Q: What is the target?

A: An Lrp/AsnC ligand binding domain-containing protein from unclassified Theionarchaea, possibly just one domain of it.

Q: Here is its sequence: MTANFVIPQDVQRFFVLVDVEPGQEDAVMERLTQFPETKEIHLIAGKHDILLCIDIEKKILEESLEKGLKFIKGKIRPLSGVRDTDTLTVGKTFIRKAP

And here is the starting 87-residue minibinder: MSEFLRMQVRNVLAFLDALERKMRDDPEGASLIRRAKAILRELEEDPGEEARRRIIRRLERLLEEAQDQRAIAALISSIIEMIAESS

Predicted complex (target, then binder):
């Protein structure tokens, strides 16, 4: 079965490695799936890390990059159980945002 | 290879390194990530236009194998688009 993974033209995609406190994985997963920005999510074996794909509405590239990084910093990183994040921005500018 | 593409490939490789290290207990996922890394490293060594087309085809085949790992598949697809846009 083939799924369509092409990035829509009107979004900016980010991949986020989410480092989770042991034992908090299910709670963090539940919260992350509630965000409308979440496109794909995968709990990595060992249950301490999540690979998250989010899409942020793109009207102007610089604004969408800022919105995405602010969303990660303001909505994801403060979640109970999240220890850290590591971000890869997709598209014309690939930015790896370190902690 | 342009400096911009080289930098993009380097950033992706670093992210895949971090991801692979976290997947020690997920051999199927780790294998997909390792194979994606190996393909991308060939592009660093031979950045010509013909090599880029070959690399895209190999990543497309890897993407087909990754369909059950949806987030990894999305990542591979995004890498393919990055390489295609640099042409």
């Amino acid at each position: 079965m083939t799924a369509n993974f092409v990035i829509p033209q009107d979004v900016q995609r980010f991949f986020v490695l989410v480092d989770v406190e042991p034992g908090q994985e299910d709670a963090v997963m539940e919260r992350l799936t509630q965000f409308p920005e979440t496109k794909e999510i995968h709990l990595i074996a060992g249950k301490h890390d999540i690979l998250l794909c989010i899409d942020i509405e793109k009207k102007i590239l610089e604004e969408s990059l800022e919105k995405g990084l602010k969303f990660i910093k303001g909505k994801i990183r403060p979640l109970s159980g999240v220890r850290d994040t590591d971000t890869l921005t997709v598209g014309k500018t690939f930015i790896r945002k370190a902690p | 290879m342009s400096e911009f593409l080289r930098m993009q490939v380097r950033n992706v490789l670093a992210f895949l390194d971090a991801l692979e290290r976290k997947m020690r207990d997920d051999p199927e996922g780790a294998s997909l990530i390792r194979r994606a890394k190996a393909i991308l490293r060939e592009l660093e060594e031979d950045p010509g236009e013909e090599a880029r087309r070959r690399i895209i085809r190999r990543l497309e085949r890897l993407l087909e194998e990754a369909q059950d790992q949806r987030a990894i598949a999305a990542l591979i697809s995004s890498i393919i688009e990055m390489i295609a846009e640099s042409s």

Where do they meet?

A: Binder helices 1 and 4 cover target strands bearing hydrophobic F15, L17, L51 and L88, flanked by acidic residues. All structures and binding outcomes here are computed predictions, not measurements.

Q: The first trial makes L19->M, D25->V and A74->N in the binder. L19 contacts target L17 and L51, D25 target A45, and A74 target F5 and F15. Is the predicted binder stronger or weaker?

A: Far weaker, with no reliable placement on the target. Polar asparagine may suit those phenylalanines poorly, but its effect isn't isolated. The start remains the parent sequence, meaning the best design so far.

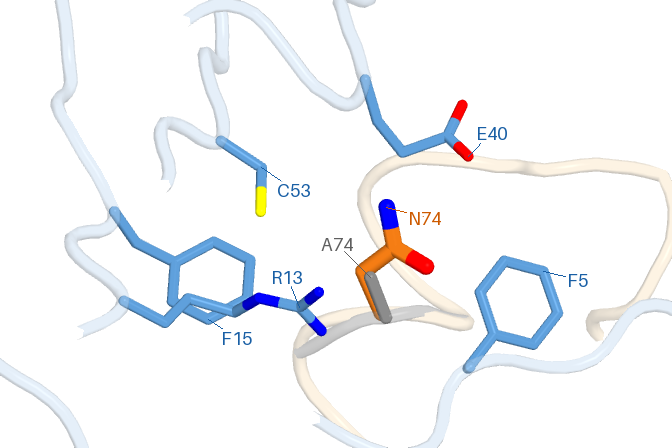
A74->N on the parent's pose near target F5 and F15, with the old side chain gray, the new orange and target residues blue. Each close-up shows one of several predicted models, with close polar atoms joined by dashes; only those that persist from model to model count as bonds in the text.

Q: Next come N11->I, A14->W, A74->F and E81->L. N11 grazes target L88, A14 has no steady partner, A74 meets the two phenylalanines, and E81 hydrogen-bonds to target I7's backbone. Is predicted binding gained or reduced?

A: Greatly reduced, and the binder's position becomes uncertain. Crowding or a lost hydrogen bond could contribute.

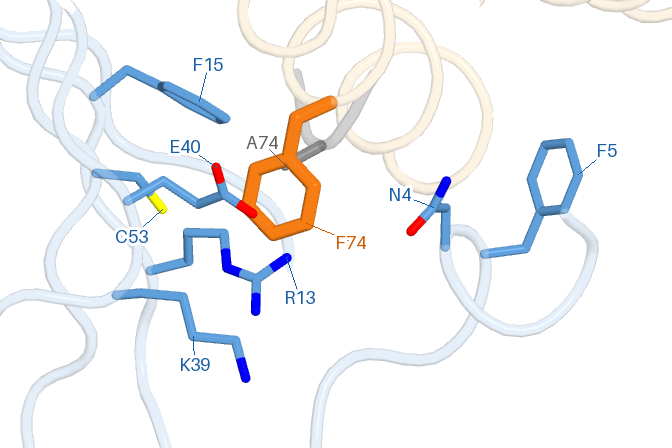
A74->F near target F5, F15, E40 and C53.

Q: Binder F4 brushes target K92 and T93, Q8 hydrogen-bonds to target G91's backbone, A18 skims target L17 and D86, and M82 lacks steady contact. Tell me if F4->M, Q8->E, A18->H and M82->S compromise binding.

A: Yes, severely, in the prediction, and no convincing complex forms. Glutamate lacks glutamine's hydrogen-bond donor, one possible cause among several.

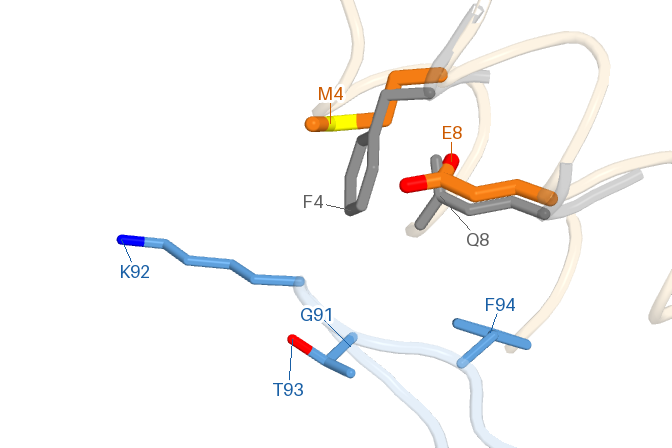
Q8->E and F4->M on the parent's pose, near target G91, K92 and T93.

Q: Good or bad for binding: A18->K alone, replacing that helix 1 alanine beside target L17 and D86?

A: Good, as modelled. Lysine forms a salt bridge with target D86, probably helping by pairing a charge that alanine cannot. Although binder A74 loses contact with target F5, K18 joins the parent sequence.

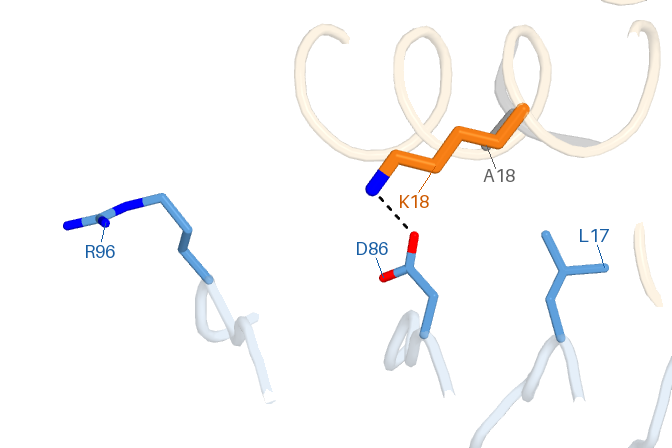
A18->K near target L17, D86 and R96.

Q: Now Q8->G, Q69->V, A71->Q and E85->R. Q8 bonds to target G91 and contacts target F94; the others respectively graze target H42, meet target L51 and rest against target K92. Is this a poorer binder?

A: Yes, it is predicted to be much poorer, with no dependable arrangement. Glycine removes a bonding side chain, and glutamine may crowd position 71.

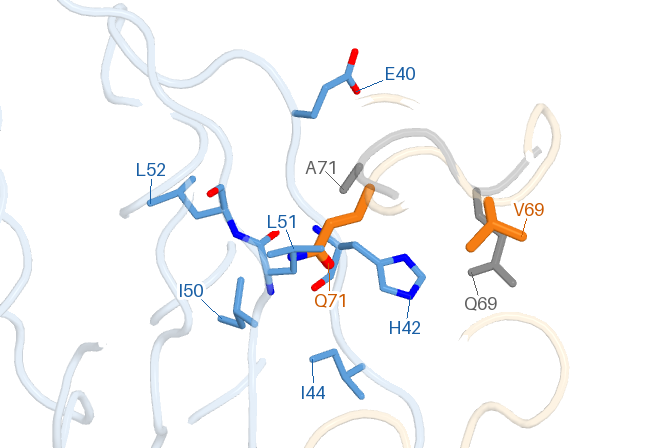
A71->Q and Q69->V on the parent's pose, near target H42 and L51.

Q: Consider N11->Q, L19->I, R70->K and A71->S. N11 brushes target L88 and R96, L19 contacts target L17 and L51, R70 salt-bridges target E40, and A71 meets target L51. Stronger or weaker?

A: Far weaker by prediction, without a trustworthy placement. These substitutions are chemically mild, suggesting that exact shape or reach matters somewhere among them.

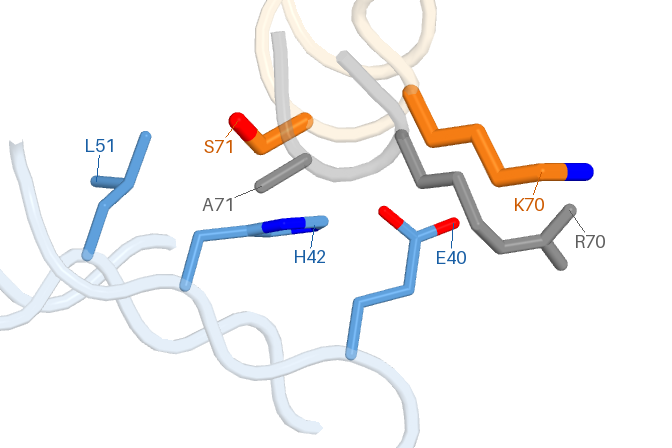
A71->S and R70->K near target E40, H42 and L51.

Q: In binder helix 4, A74 contacts target F15, S77 now lacks a steady partner, and E81 only grazes target I7. Is binding gained or reduced with A74->L, S77->A and E81->Q?

A: Gained, the model predicts, and all three carry forward. L74 reaches target F5, F15, E40 and C53, A77 meets target F5, and Q81 hydrogen-bonds to target I7's backbone. Elsewhere, A71 gains target H42 and S78 bonds to target R13, while E85 leaves target K92. Fuller hydrophobic packing plausibly helps, though no single substitution can take the credit.

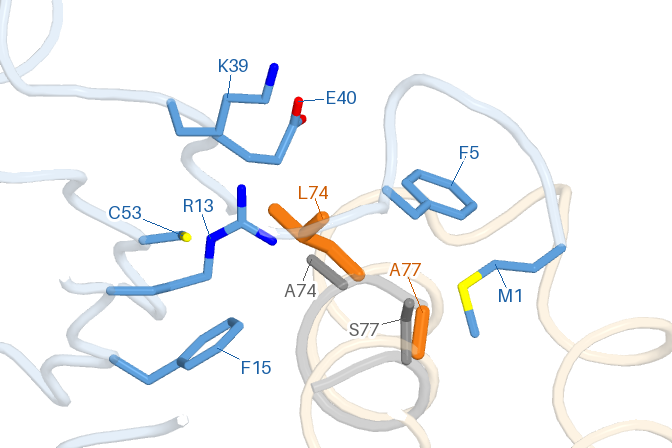
A74->L and S77->A near target F5, F15, E40 and C53.

Q: Binder L19 contacts target L17 and L51, Q69 skims target H42, A71 meets target H42 and L51, and L75 target F15. Do L19->M, Q69->E, A71->V and L75->V compromise binding?

A: Yes, predicted binding falls. Both valines keep their partners, but M19 loses target L51, E69 has no steady contact, and R70's packing shifts from target E40 to target F5. The fit may be less snug.

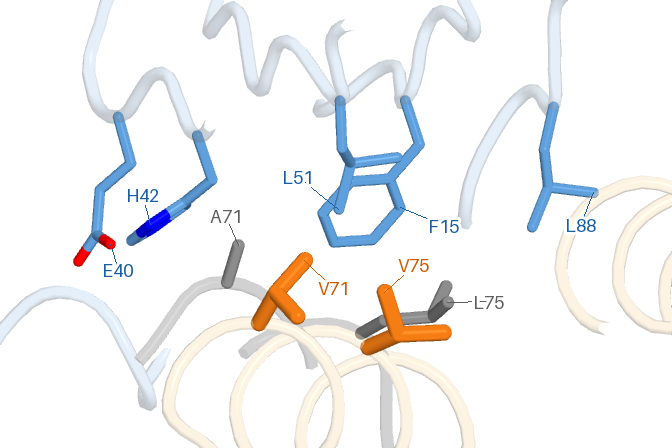
A71->V and L75->V near target F15, H42 and L51.

Q: Good or bad: D68->G, at a binder loop position without steady target contact?

A: Neither; computed binding is about the same. Glycine finds no partner either, which may explain why. The parent sequence keeps D68.

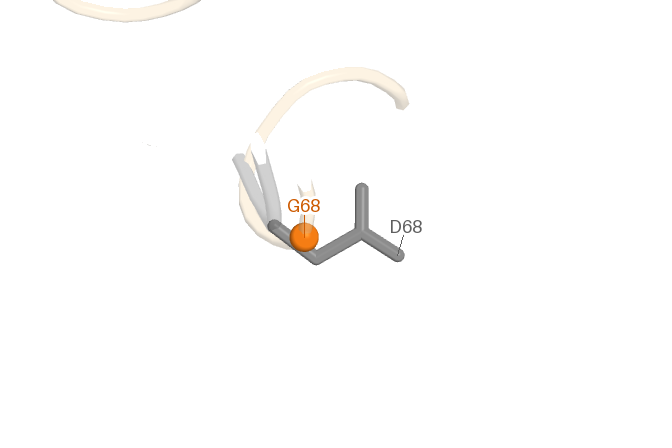
D68->G, with no target residue close enough to draw.

Q: Binder F4 now lies against target I95, while binder M1, A36 and S86 lack steady partners. Do M1->S, F4->M, A36->L and S86->A make a poorer binder?

A: No, a better one by prediction, and all four enter the parent sequence. M4 contacts target F94; the others still have no steady partner. That shift or a better-stabilized binder fold might help, but the contacts don't settle it.

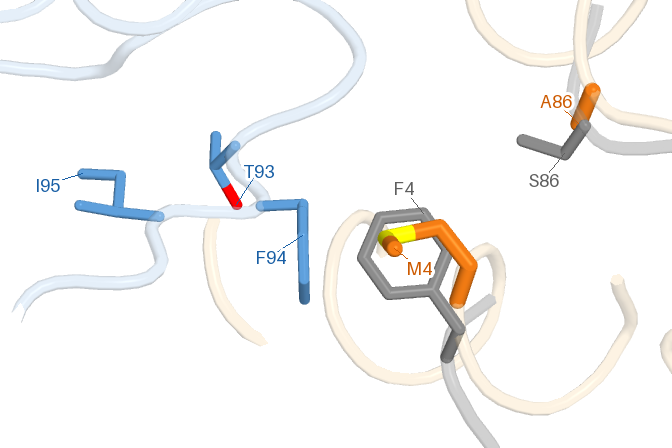
F4->M and S86->A, with target T93, F94 and I95.

Q: E60, in binder helix 3, makes no lasting target contact. Which describes the E60->L variant: stronger or weaker?

A: Much weaker, as computed, with no clear binding position. Interface contacts don't explain this result.

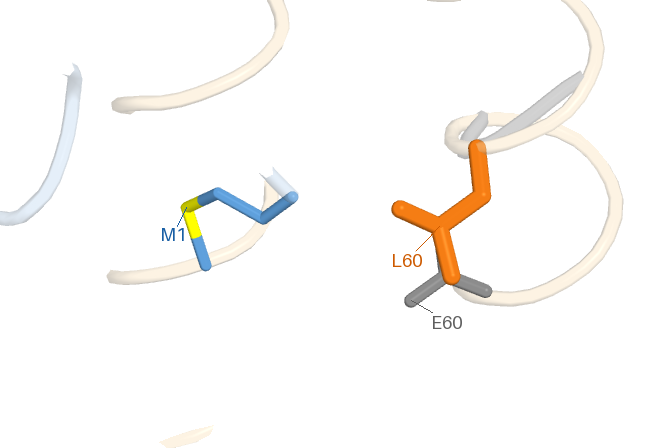
E60->L on the parent's pose, with target M1.

Q: Binder K18 salt-bridges target D86. Is binding gained or reduced with K18->P?

A: Sharply reduced in the model, leaving the complex uncertain. Proline cannot form the bridge and probably distorts helix 1 too.

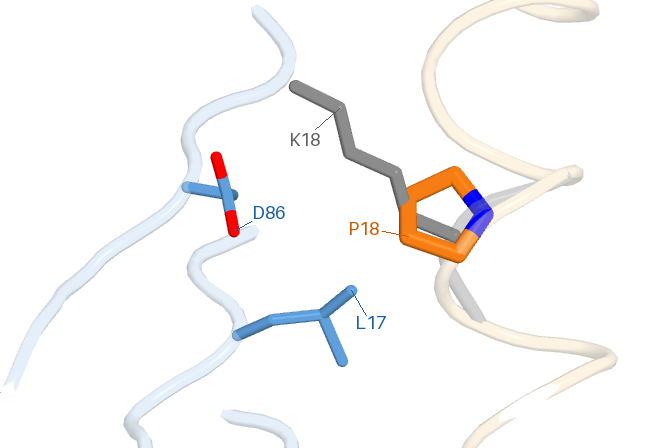
K18->P on the parent's pose, near target L17 and D86.

Q: Binder M23 grazes target I44, Q67 brushes target F5, and R70 contacts target H42 while bridging to target E40. Tell me if M23->A, Q67->N and R70->V compromise binding.

A: Yes, expected binding drops steeply, and no reliable placement emerges. Losing arginine's charge is a plausible cause, though not isolated.

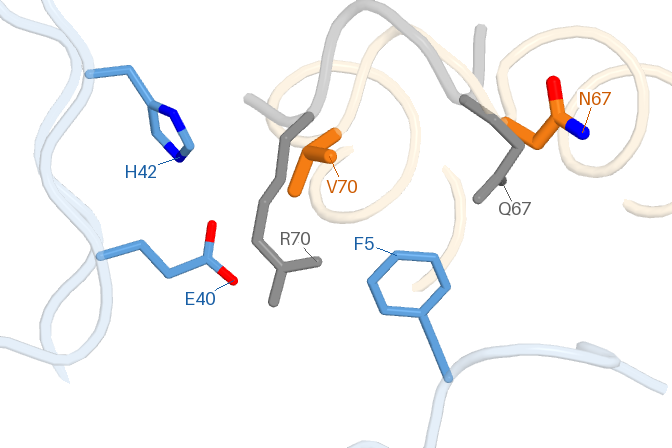
R70->V and Q67->N near target F5, E40 and H42.

Q: Binder Q8 bonds to target G91, L19 and K22 contact target L17, and K22 salt-bridges target D49. Good or bad: Q8->Y, L19->D and K22->Y?

A: Very bad for predicted binding, with no credible docking. Aspartate brings charge to a hydrophobic patch, and tyrosine cannot replace the salt bridge; either could hurt.

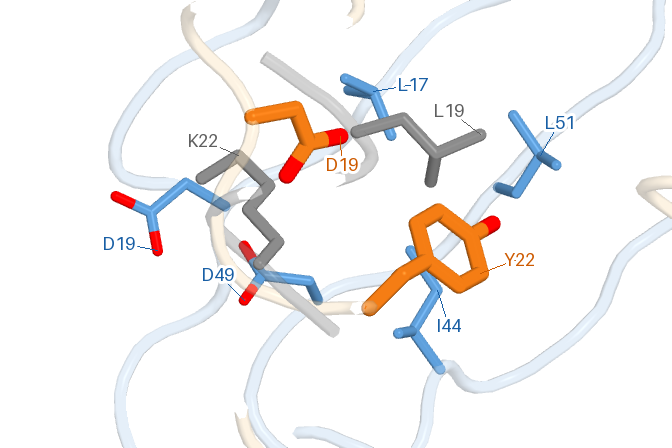
K22->Y and L19->D on the parent's pose, near target L17, D49 and L51.

Q: Binder F15 nestles among target F15, L17, L51, T87 and L88. Binder L75 and S78 also contact target F15, and S78 bonds to target R13. Do F15->L, L75->W and S78->K make a poorer binder?

A: Yes, far poorer as modelled, and its placement is unresolved. Leucine may underfill the patch, tryptophan may crowd it, and lysine may repel target R13.

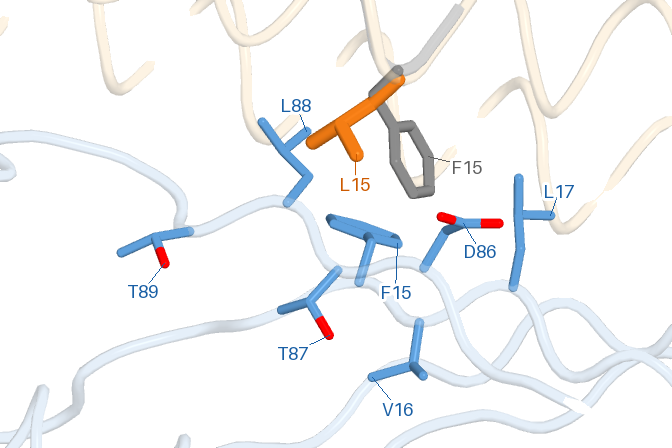
F15->L on the parent's pose, near target F15, L17, T87 and L88.

Q: Binder N11 lightly touches target L88 and T93. Is the binder stronger or weaker with N11->I alone?

A: Far weaker by prediction, even though isoleucine contacts target I95. The contacts don't explain the drop. This substitution also accompanies A74->F in the second trial, so that loss cannot simply be blamed on phenylalanine.

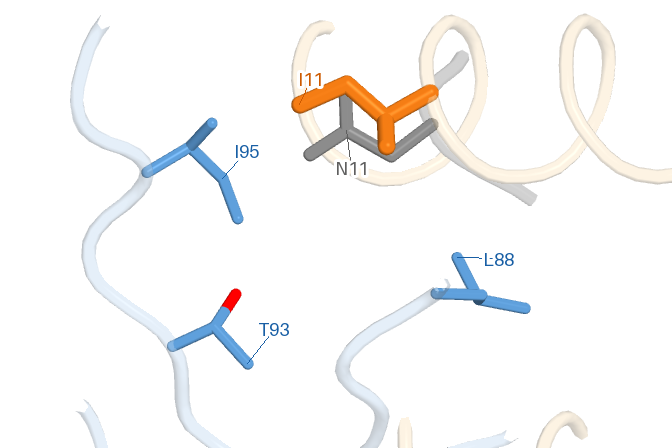
N11->I near target L88, T93 and I95.

Q: Which design is best overall?

A: The one from the tenth trial, carrying M1->S, F4->M, A18->K, A36->L, A74->L, S77->A, E81->Q and S86->A. It is predicted to bind far better than the start, with a confidently modelled interface.

Its sequence is: SSEMLRMQVRNVLAFLDKLERKMRDDPEGASLIRRLKAILRELEEDPGEEARRRIIRRLERLLEEAQDQRAIALLIASIIQMIAEAS

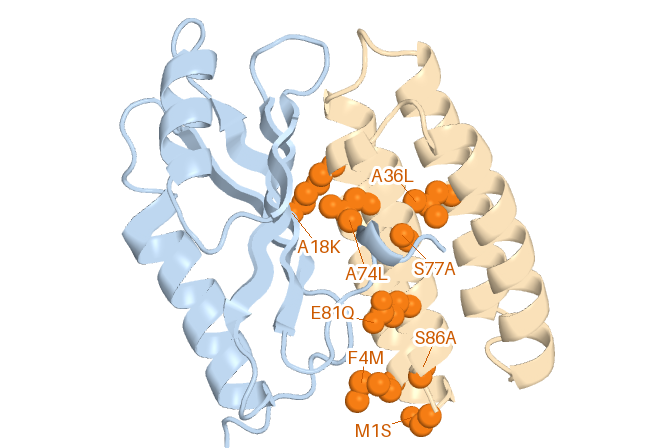
The final complex, with the target pale blue, the binder pale orange and side chains that differ from the start as orange spheres.

Q: What does this target want from a binder?

A: The predictions favor a hydrophobic center: aromatic binder F15 with leucines 19, 74 and 75 over the target's strands, and small alanines at 71, 73 and 77. Around it, they favor positive binder K18, K22 and R70 facing target D86, D49 and E40, respectively. Neutral polar binder Q8 and Q81 bond to the target backbone, and S78 to target R13. Among the gains, only A18->K is isolated.

The predictions disfavor proline at binder position 18, isoleucine at 11 and leucine at 60. Less certainly, because these substitutions come in groups, they argue against removing salt bridges, enlarging position 71 or putting polar side chains in the hydrophobic center.